Researcher: The starting design is an 84-residue minibinder against FabG, the 3-oxoacyl-[acyl-carrier-protein] reductase of Pseudomonadota.

Target sequence: MKLSKKGVKAAALALNVGDTASFGTFAQNVAQLLQQRWQRDTFDYLLNNAGIGLNVPFAETSEAQFDELMNIQFKGPFFLTQRLLPLLADKGRILNVSSGLARFALPGYAAYAAMKGAMEVLTRYQAKELGGRGISVNIIAPGAIETDFGGGNSAG

Starting binder: MRARIIESERDGDDYLFRLEADEPLTAPNPPAVVNGSGAFLVEFEPEPDDDDNIYDVRVTGVPDESLADVVIDVILAVAEVLAR

The predicted pose of the binder on its target:
């Protein structure tokens, strides 16, 4: 392969966002990688993009299905962010991911949408509490643009 | 934003992708942690003195080419989101 004129440096790390017991080791691995490949103590941006889908009628959603959603969509991002805060630089940024389904109800998405609604609430509190470090915290619904701008609906 | 892989190859334990984007990828230049199907540390290197939209991506920790679409999606998400 010929060398590019523009580059992206990337490294993949194993992470199960549903396994909060692993986050201490994960944070150590991030710190090591920052030192070894970036020669830094901190990173500047955290994107919490993990998610899984579930489409099961409300009356039939099992506790196991609910717990898996909770762990991946809310609890995991909550404690992962908490664990990574010492590695996040002051004036850094956190971006959380919601869904239009937090605003519009479709049959089968009650548990999924509830977790996304919880992330919207969490984002506001993180923004307020981390503002003293100059850290901005925002949330978007996936898509080509902010999905709720001007009252638009991008759910597909 | 759209992009496509126009070349790929393995280099030892790393995977190399050549990415062509429809628009210049811009992002803050220090690293971002992205959690998704796994996690990624991503940084855009200083822009060279030319006008094409071709990027070489070296990724460590990718066991094979099956994760290429995930890598593209992460890079585009970082570029789109952090350029704001």
């Amino acid at each position: 392969m010929k060398l590019s004129k523009k580059g992206v440096k990337a490294a993949a790390l194993a992470l199960n966002v549903g396994d909060t017991a692993s986050f201490g080791t994960f944070a150590q691995n991030v710190a090591q990688l920052l030192q070894q490949r970036w020669q830094r103590d901190t990173f500047d941006y955290l994107l919490n993009n993990a998610g899984i889908g579930l489409n099961v009628p409300f009356a039939e959603t099992s506790e196991a299905q609910f717990d898996e959603l909770m762990n991946i969509q809310f609890k995991g991002p909550f404690f992962l962010t908490q664990r990574l805060l010492p590695l996040l630089a002051d004036k850094g940024r956190i971006l959380n991911v919601s869904s239009g389904l937090a605003r519009f109800a479709l049959p089968g998405y009650a548990a999924y949408a509830a977790m996304k609604g919880a992330m919207e609430v969490l984002t506001r509190y993180q923004a307020k509490e981390l503002g003293g470090r100059g850290i901005s915290v925002n949330i978007i619904a996936p898509g080509a643009i902010e999905t709720d701008f001007g009252g638009g609906n991008s759910a597909g | 934003m759209r992009a496509r892989i126009i070349e790929s190859e393995r280099d030892g334990d790393d995977y190399l992708f050549r990415l062509e984007a429809d628009e210049p990828l811009t992002a803050p230049n220090p690293p971002a942690v992205v959690n998704g199907s796994g996690a990624f540390l991503v940084e855009f290197e200083p822009e060279p003195d030319d006008d094409d939209n071709i990027y070489d991506v070296r990724v460590t920790g990718v066991p094979d080419e099956s994760l290429a679409d995930v890598v593209i999606d992460v890079i585009l998400a970082v570029a789109e989101v952090l350029a704001r």

How does it sit?

Modeller: Binder strands 4 and 5 pair through their backbones with the target's Lys6 to Leu13 stretch, while strand 3 pairs with target Tyr45 to Ala50. All structures and binding effects here are model predictions, not experimental findings.

Researcher: Binder Ala39, in strand 4, makes a backbone bond with target Leu13 and rests against Leu15 and Phe26. Does alanine 39 to proline damage the interface?

Modeller: Yes, predicted binding suffers, and the mutant has no reliable placement. Proline lacks an amide hydrogen and restricts the backbone, which probably disrupts strand pairing.

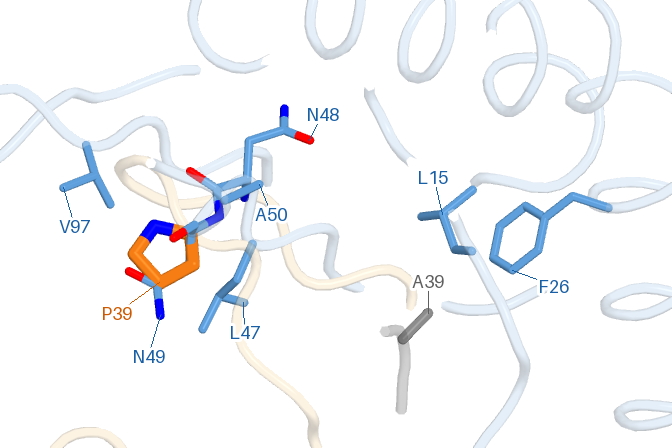
Alanine 39 to proline, overlaid on the earlier pose near target Leu15 and Phe26, with the old side chain gray, the new one orange and target residues blue. Each close-up shows one of several predicted models, with close polar atoms joined by dashes; the text goes by what most predictions agree on, which may be fewer bonds.

Researcher: Ala77, in the binder's helix, has no consistent target contact. Does binding rise after alanine 77 to arginine?

Modeller: Yes, it is predicted to rise, and this mutant becomes the baseline. Arginine grazes target Leu47, Asn49, Val97, Ile140, Pro142 and Ile145. Its length may let it reach a surface that alanine cannot, though the contacts are light.

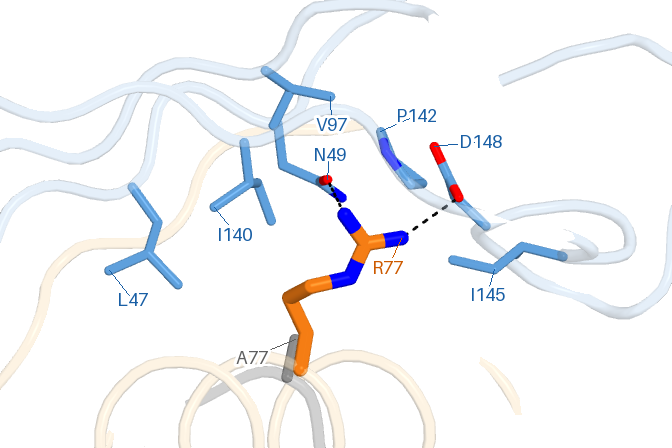
Alanine 77 to arginine, with target Leu47, Asn49, Val97 and Ile140.

Researcher: Binder Tyr55, in strand 5, lies against target Lys6. Does tyrosine 55 to aspartate give the target a stronger partner than the baseline?

Modeller: No, a much weaker one in the prediction, without a trustworthy pose. Aspartate might seem to suit lysine's charge, but it gives up the ring's broad surface and favors strands poorly. Either could explain the loss.

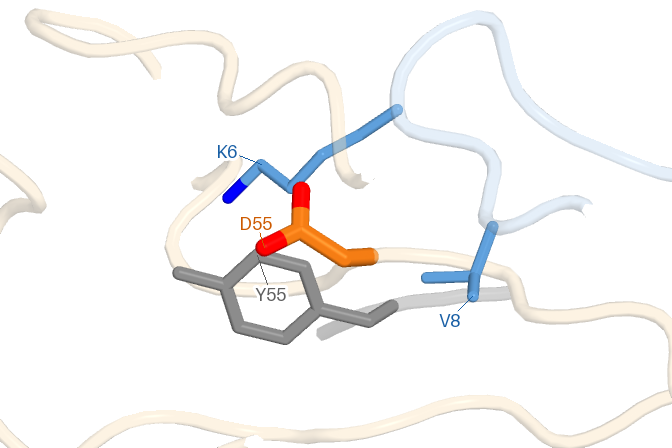
Tyrosine 55 to aspartate, overlaid on the earlier pose beside target Lys6 and Val8.

Researcher: Pro30, in a binder loop, touches target Asp44 and Tyr45. Which way, if any, does proline 30 to valine move binding?

Modeller: Upward in the model, so the mutation joins Arg77 in the baseline. Valine touches only Asp44 here, so the contacts don't explain the gain. A less constrained loop may settle more comfortably.

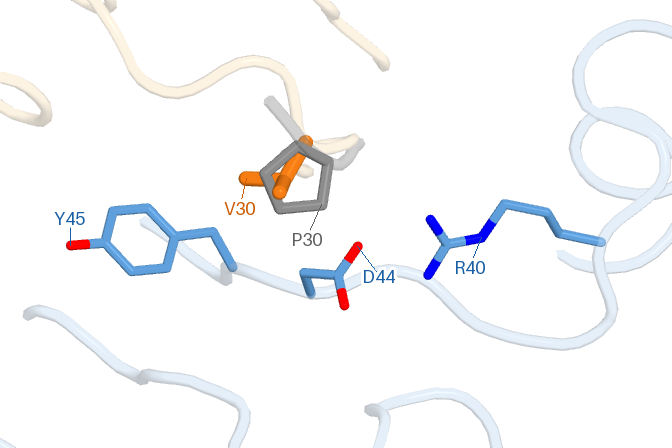
Proline 30 to valine, with target Arg40, Asp44 and Tyr45.

Researcher: Binder Leu41, in strand 4, pairs with target Ala11 and nestles against Leu33, Leu34 and Trp38. Does leucine 41 to threonine harm the interface?

Modeller: Yes, predicted binding suffers badly, and no dependable pose emerges. Threonine is shorter and polar, so it probably serves this greasy face of the target helix poorly.

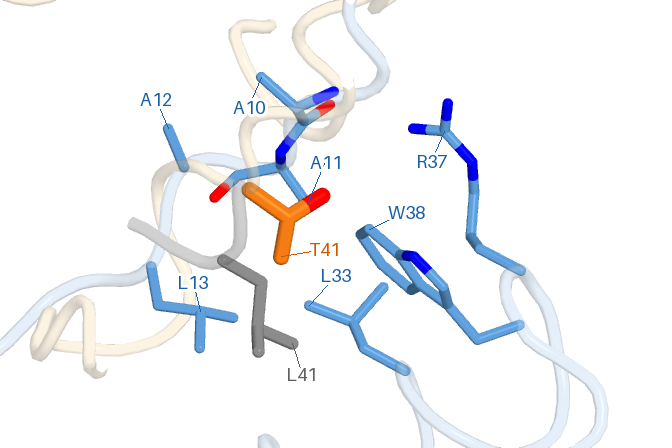
Leucine 41 to threonine, overlaid on the earlier pose near target Ala11, Leu33 and Trp38.

Researcher: The binder's C-terminal Arg84 just brushes target Arg93. Does binding rise with arginine 84 to alanine?

Modeller: No, computed binding falls sharply. Alanine makes no lasting contact, although binder Thr60 gains a hydrogen bond to target Ala10's backbone. Losing such a faint touch doesn't explain so large a drop.

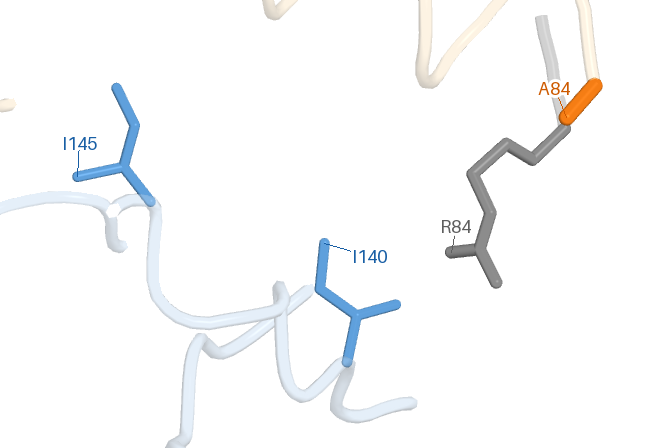
Arginine 84 to alanine, with target Ile140 and Ile145.

Researcher: Binder Glu7, in strand 1, rests against target Met1. Could you check whether glutamate 7 to lysine makes a stronger partner?

Modeller: It makes a far weaker predicted partner. Lysine loses Met1. Binder Arg77 gains a hydrogen bond to target Asn49, but binder Asn35 loses bonds to target Asn48 and Ala50, and binder Pro31 its backbone bond to target Tyr45. The charge reversal may be unwelcome near the target's positive N-terminus.

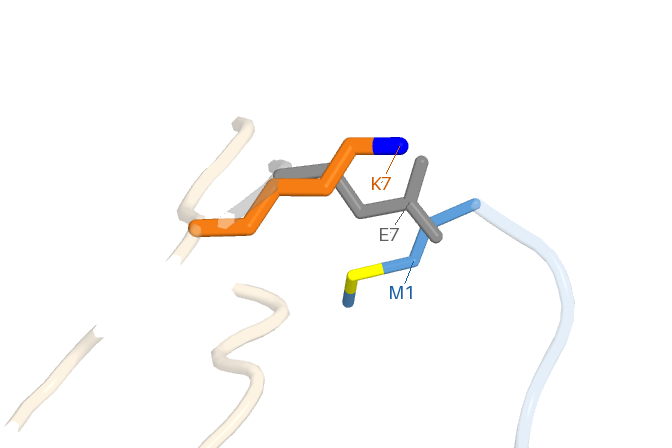
Glutamate 7 to lysine near target Met1, with the old binder overlaid on the new pose.

Researcher: Binder Arg18, in strand 2, touches target Met1 and hydrogen-bonds to the backbone of Lys2. In what direction does arginine 18 to alanine shift binding?

Modeller: Steeply downward, by prediction. Alanine keeps neither contact, and binder Asp56 loses its bond to target Ser4's backbone. Arginine's reach and hydrogen-bond donors probably help secure the target's N-terminal segment.

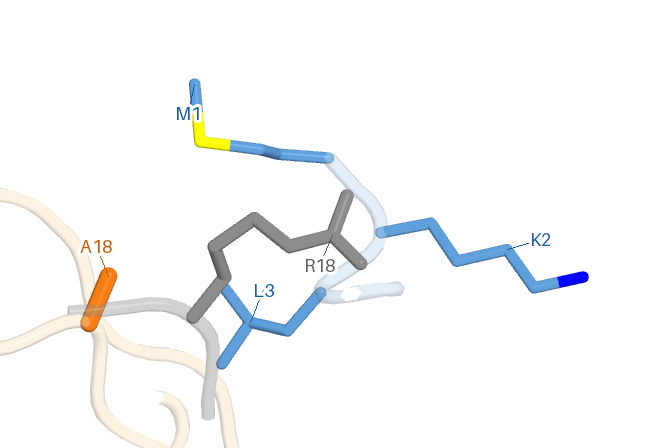
Arginine 18 to alanine, with target Met1, Lys2 and Leu3.

Researcher: Binder Ala32, in strand 3, only skims target Tyr45. Does alanine 32 to threonine damage the interface?

Modeller: No, predicted binding benefits greatly, and the baseline takes on Thr32. Threonine sits properly against Tyr45, while binder Arg77 hydrogen-bonds to target Asn49 and binder Leu82 meets target Leu95. The branched side chain likely both supports the strand and fills space beside the ring.

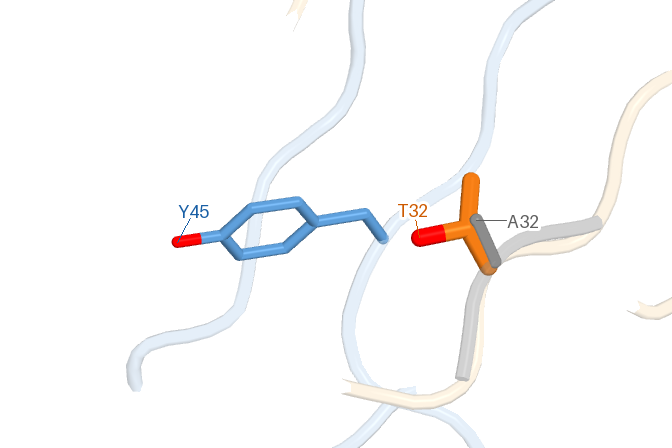
Alanine 32 to threonine, beside target Tyr45.

Researcher: Binder Glu43, in strand 4, pairs with target Lys9 and both touches and hydrogen-bonds to Trp38. Does binding go up after glutamate 43 to proline?

Modeller: No, it drops heavily in the model. Proline touches Lys9 and Trp38 but hydrogen-bonds to neither. Backbone bonds from binder Glu45 to target Gly7 and from binder Asp52 to target Lys6 also vanish, suggesting that proline loosens the pairing beyond its own position.

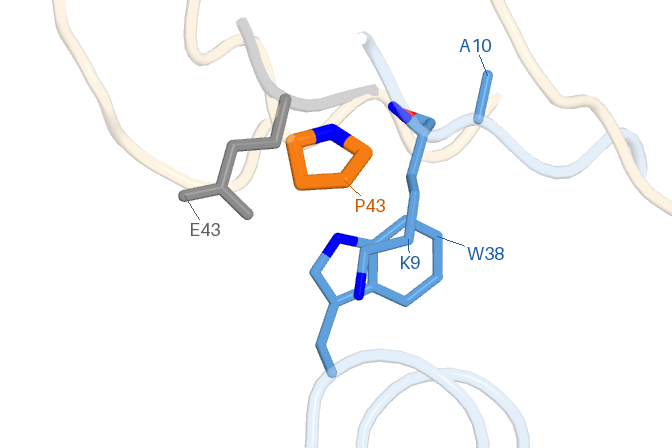
Glutamate 43 to proline, with target Lys9, Ala10 and Trp38.

Researcher: Binder Ala39 still pairs with target Leu13, beside Leu15 and Phe26. Does alanine 39 to methionine give a stronger partner?

Modeller: No, the expected partner is much weaker. Methionine keeps those contacts and reaches target Leu80, but binder Asn35 loses its contact with target Val17 and its side-chain bonds to the backbone of Asn49 and Ala50. The added bulk may crowd Asn35, which also sits against Leu80.

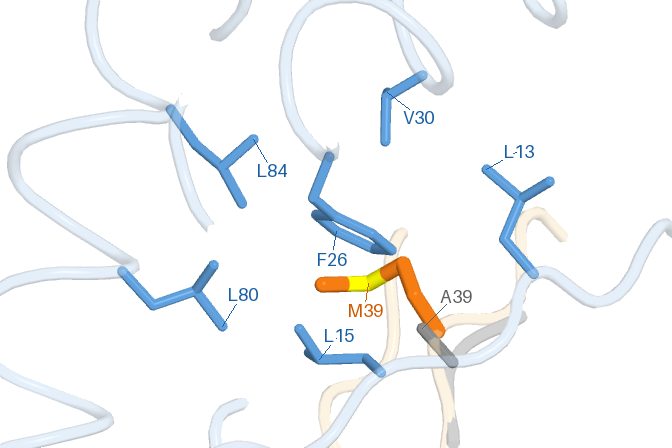
Alanine 39 to methionine, with target Leu13, Leu15, Phe26 and Leu80.

Researcher: Glu45, in a binder loop, touches target Gly7 and bonds to it through the backbone. Where does glutamate 45 to phenylalanine take binding?

Modeller: Predicted binding stays about where it is, and the baseline keeps glutamate. Phenylalanine preserves the Gly7 contacts and also touches target Lys9. The backbone bond probably matters more here than the side chain.

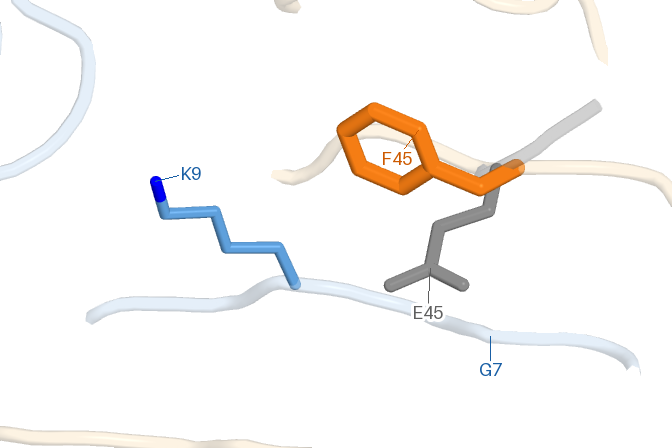
Glutamate 45 to phenylalanine, with target Gly7 and Lys9.

Researcher: Binder Pro31, just before strand 3, tucks against target Trp38, Arg40 and Phe43, with backbone bonds to Asp44 and Tyr45. Does proline 31 to valine hurt the interface?

Modeller: Yes, modelled binding suffers severely. Val31 touches only Tyr45, without those backbone bonds. Binder Val30 takes over the contacts with target Trp38, Arg40 and Phe43, so the loop seems to slip by a residue. Proline's rigid ring probably holds it in register.

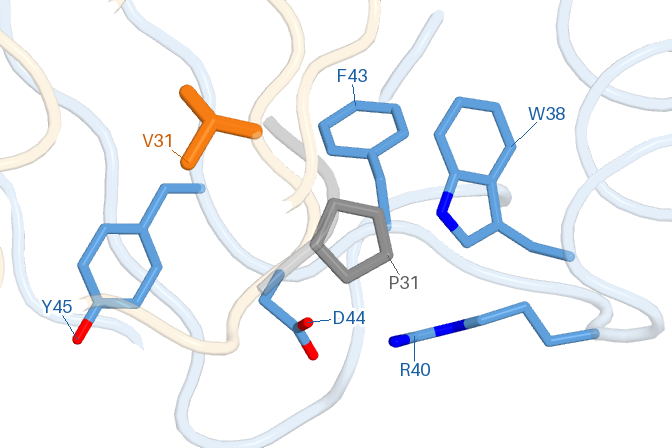
Proline 31 to valine, with target Trp38, Arg40, Phe43, Asp44 and Tyr45.

Researcher: Ala27, earlier in that binder loop, has no regular target contact. Does binding rise after alanine 27 to glycine?

Modeller: Yes, computed binding rises, and Gly27 enters the baseline. Glycine makes no stable contact either, though binder Asp50 gains a salt bridge to target Lys6. Extra loop freedom may help, but the contacts show no direct cause.

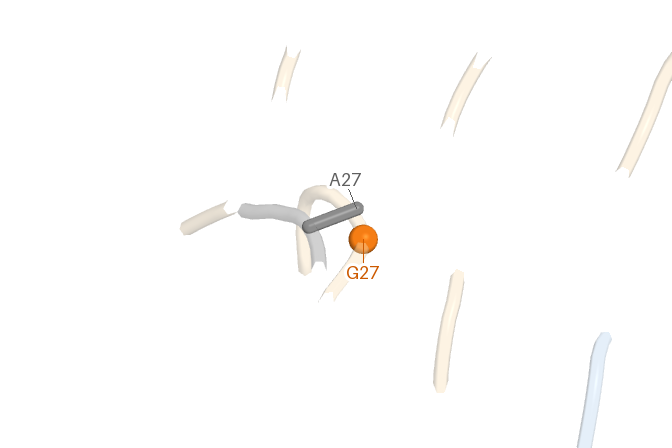
Alanine 27 to glycine, with no target residue close enough to draw.

Researcher: Back at binder Ala39, paired with target Leu13 and touching Leu15 and Phe26, does alanine 39 to tyrosine offer a stronger partner?

Modeller: No, a far weaker one is predicted. Tyrosine keeps those contacts and adds target Leu80, but binder Asp52 loses its bond to target Lys6 and binder Val81 loses target Ile140. Together with proline and methionine, this suggests the site suits a small residue with an ordinary backbone.

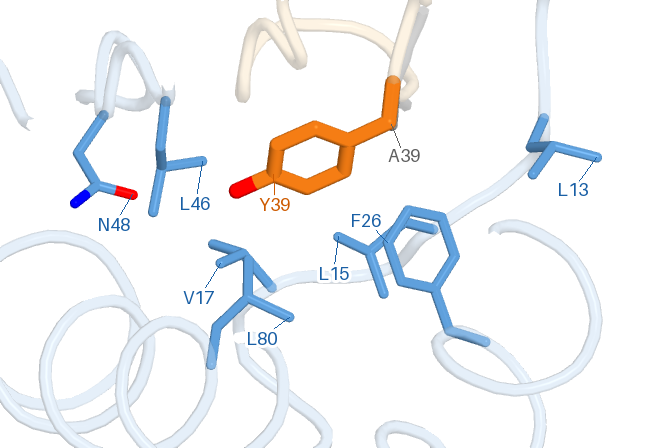
Alanine 39 to tyrosine, with target Leu13, Leu15, Phe26 and Leu80.

Researcher: Binder Leu41 still pairs with target Ala11 and lies against Leu33, Leu34 and Trp38. Which way does leucine 41 to glutamine move binding?

Modeller: Far downward in the prediction, leaving no credible pose. Glutamine has the length that threonine lacks, yet fares badly too. Their shared polarity suggests that this patch needs a hydrophobic side chain.

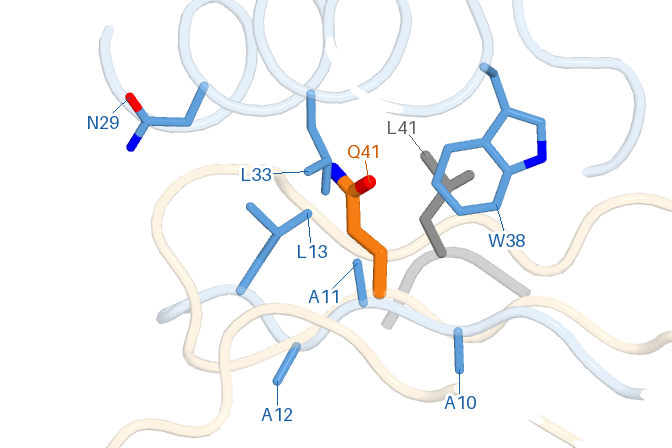
Leucine 41 to glutamine, overlaid on the earlier pose near target Ala11, Leu33 and Trp38.

Researcher: Which design comes out best overall?

Modeller: The one carrying alanine 27 to glycine, proline 30 to valine, alanine 32 to threonine and alanine 77 to arginine. Its predicted binding is far better than the start's, and its interface is modelled with confidence.

Final binder: MRARIIESERDGDDYLFRLEADEPLTGPNVPTVVNGSGAFLVEFEPEPDDDDNIYDVRVTGVPDESLADVVIDVILRVAEVLAR

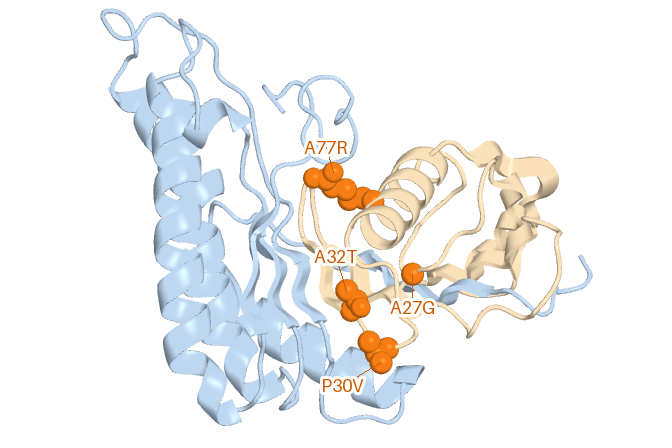
The whole final complex, with the target pale blue, the binder pale orange and side chains that differ from the start as orange spheres.

Researcher: What does this target want from a binder?

Modeller: The predictions favor unbroken backbone pairing along binder strands 3, 4 and 5. In strand 4, they favor small Ala39 beside target Leu15 and Phe26, hydrophobic Leu41 against target Leu33, Leu34 and Trp38, and hydrogen-bonding Glu43. Around strand 3, they favor rigid Pro31 by target Trp38 and Phe43 and branched Thr32 against target Tyr45, with Gly27 and Val30 in the preceding loop.

They also favor binder Glu7 and Arg18 near the target's N-terminus, aromatic Tyr55 by target Lys6, long Arg77 reaching target Asn49 and, for unclear reasons, Arg84. Binder position 45 accepts either glutamate or phenylalanine.

They disfavor proline at binder positions 39 and 43, bulk at 39, polarity at 41, valine at 31, lysine at 7, aspartate at 55, and trimming Arg18 or Arg84 to alanine.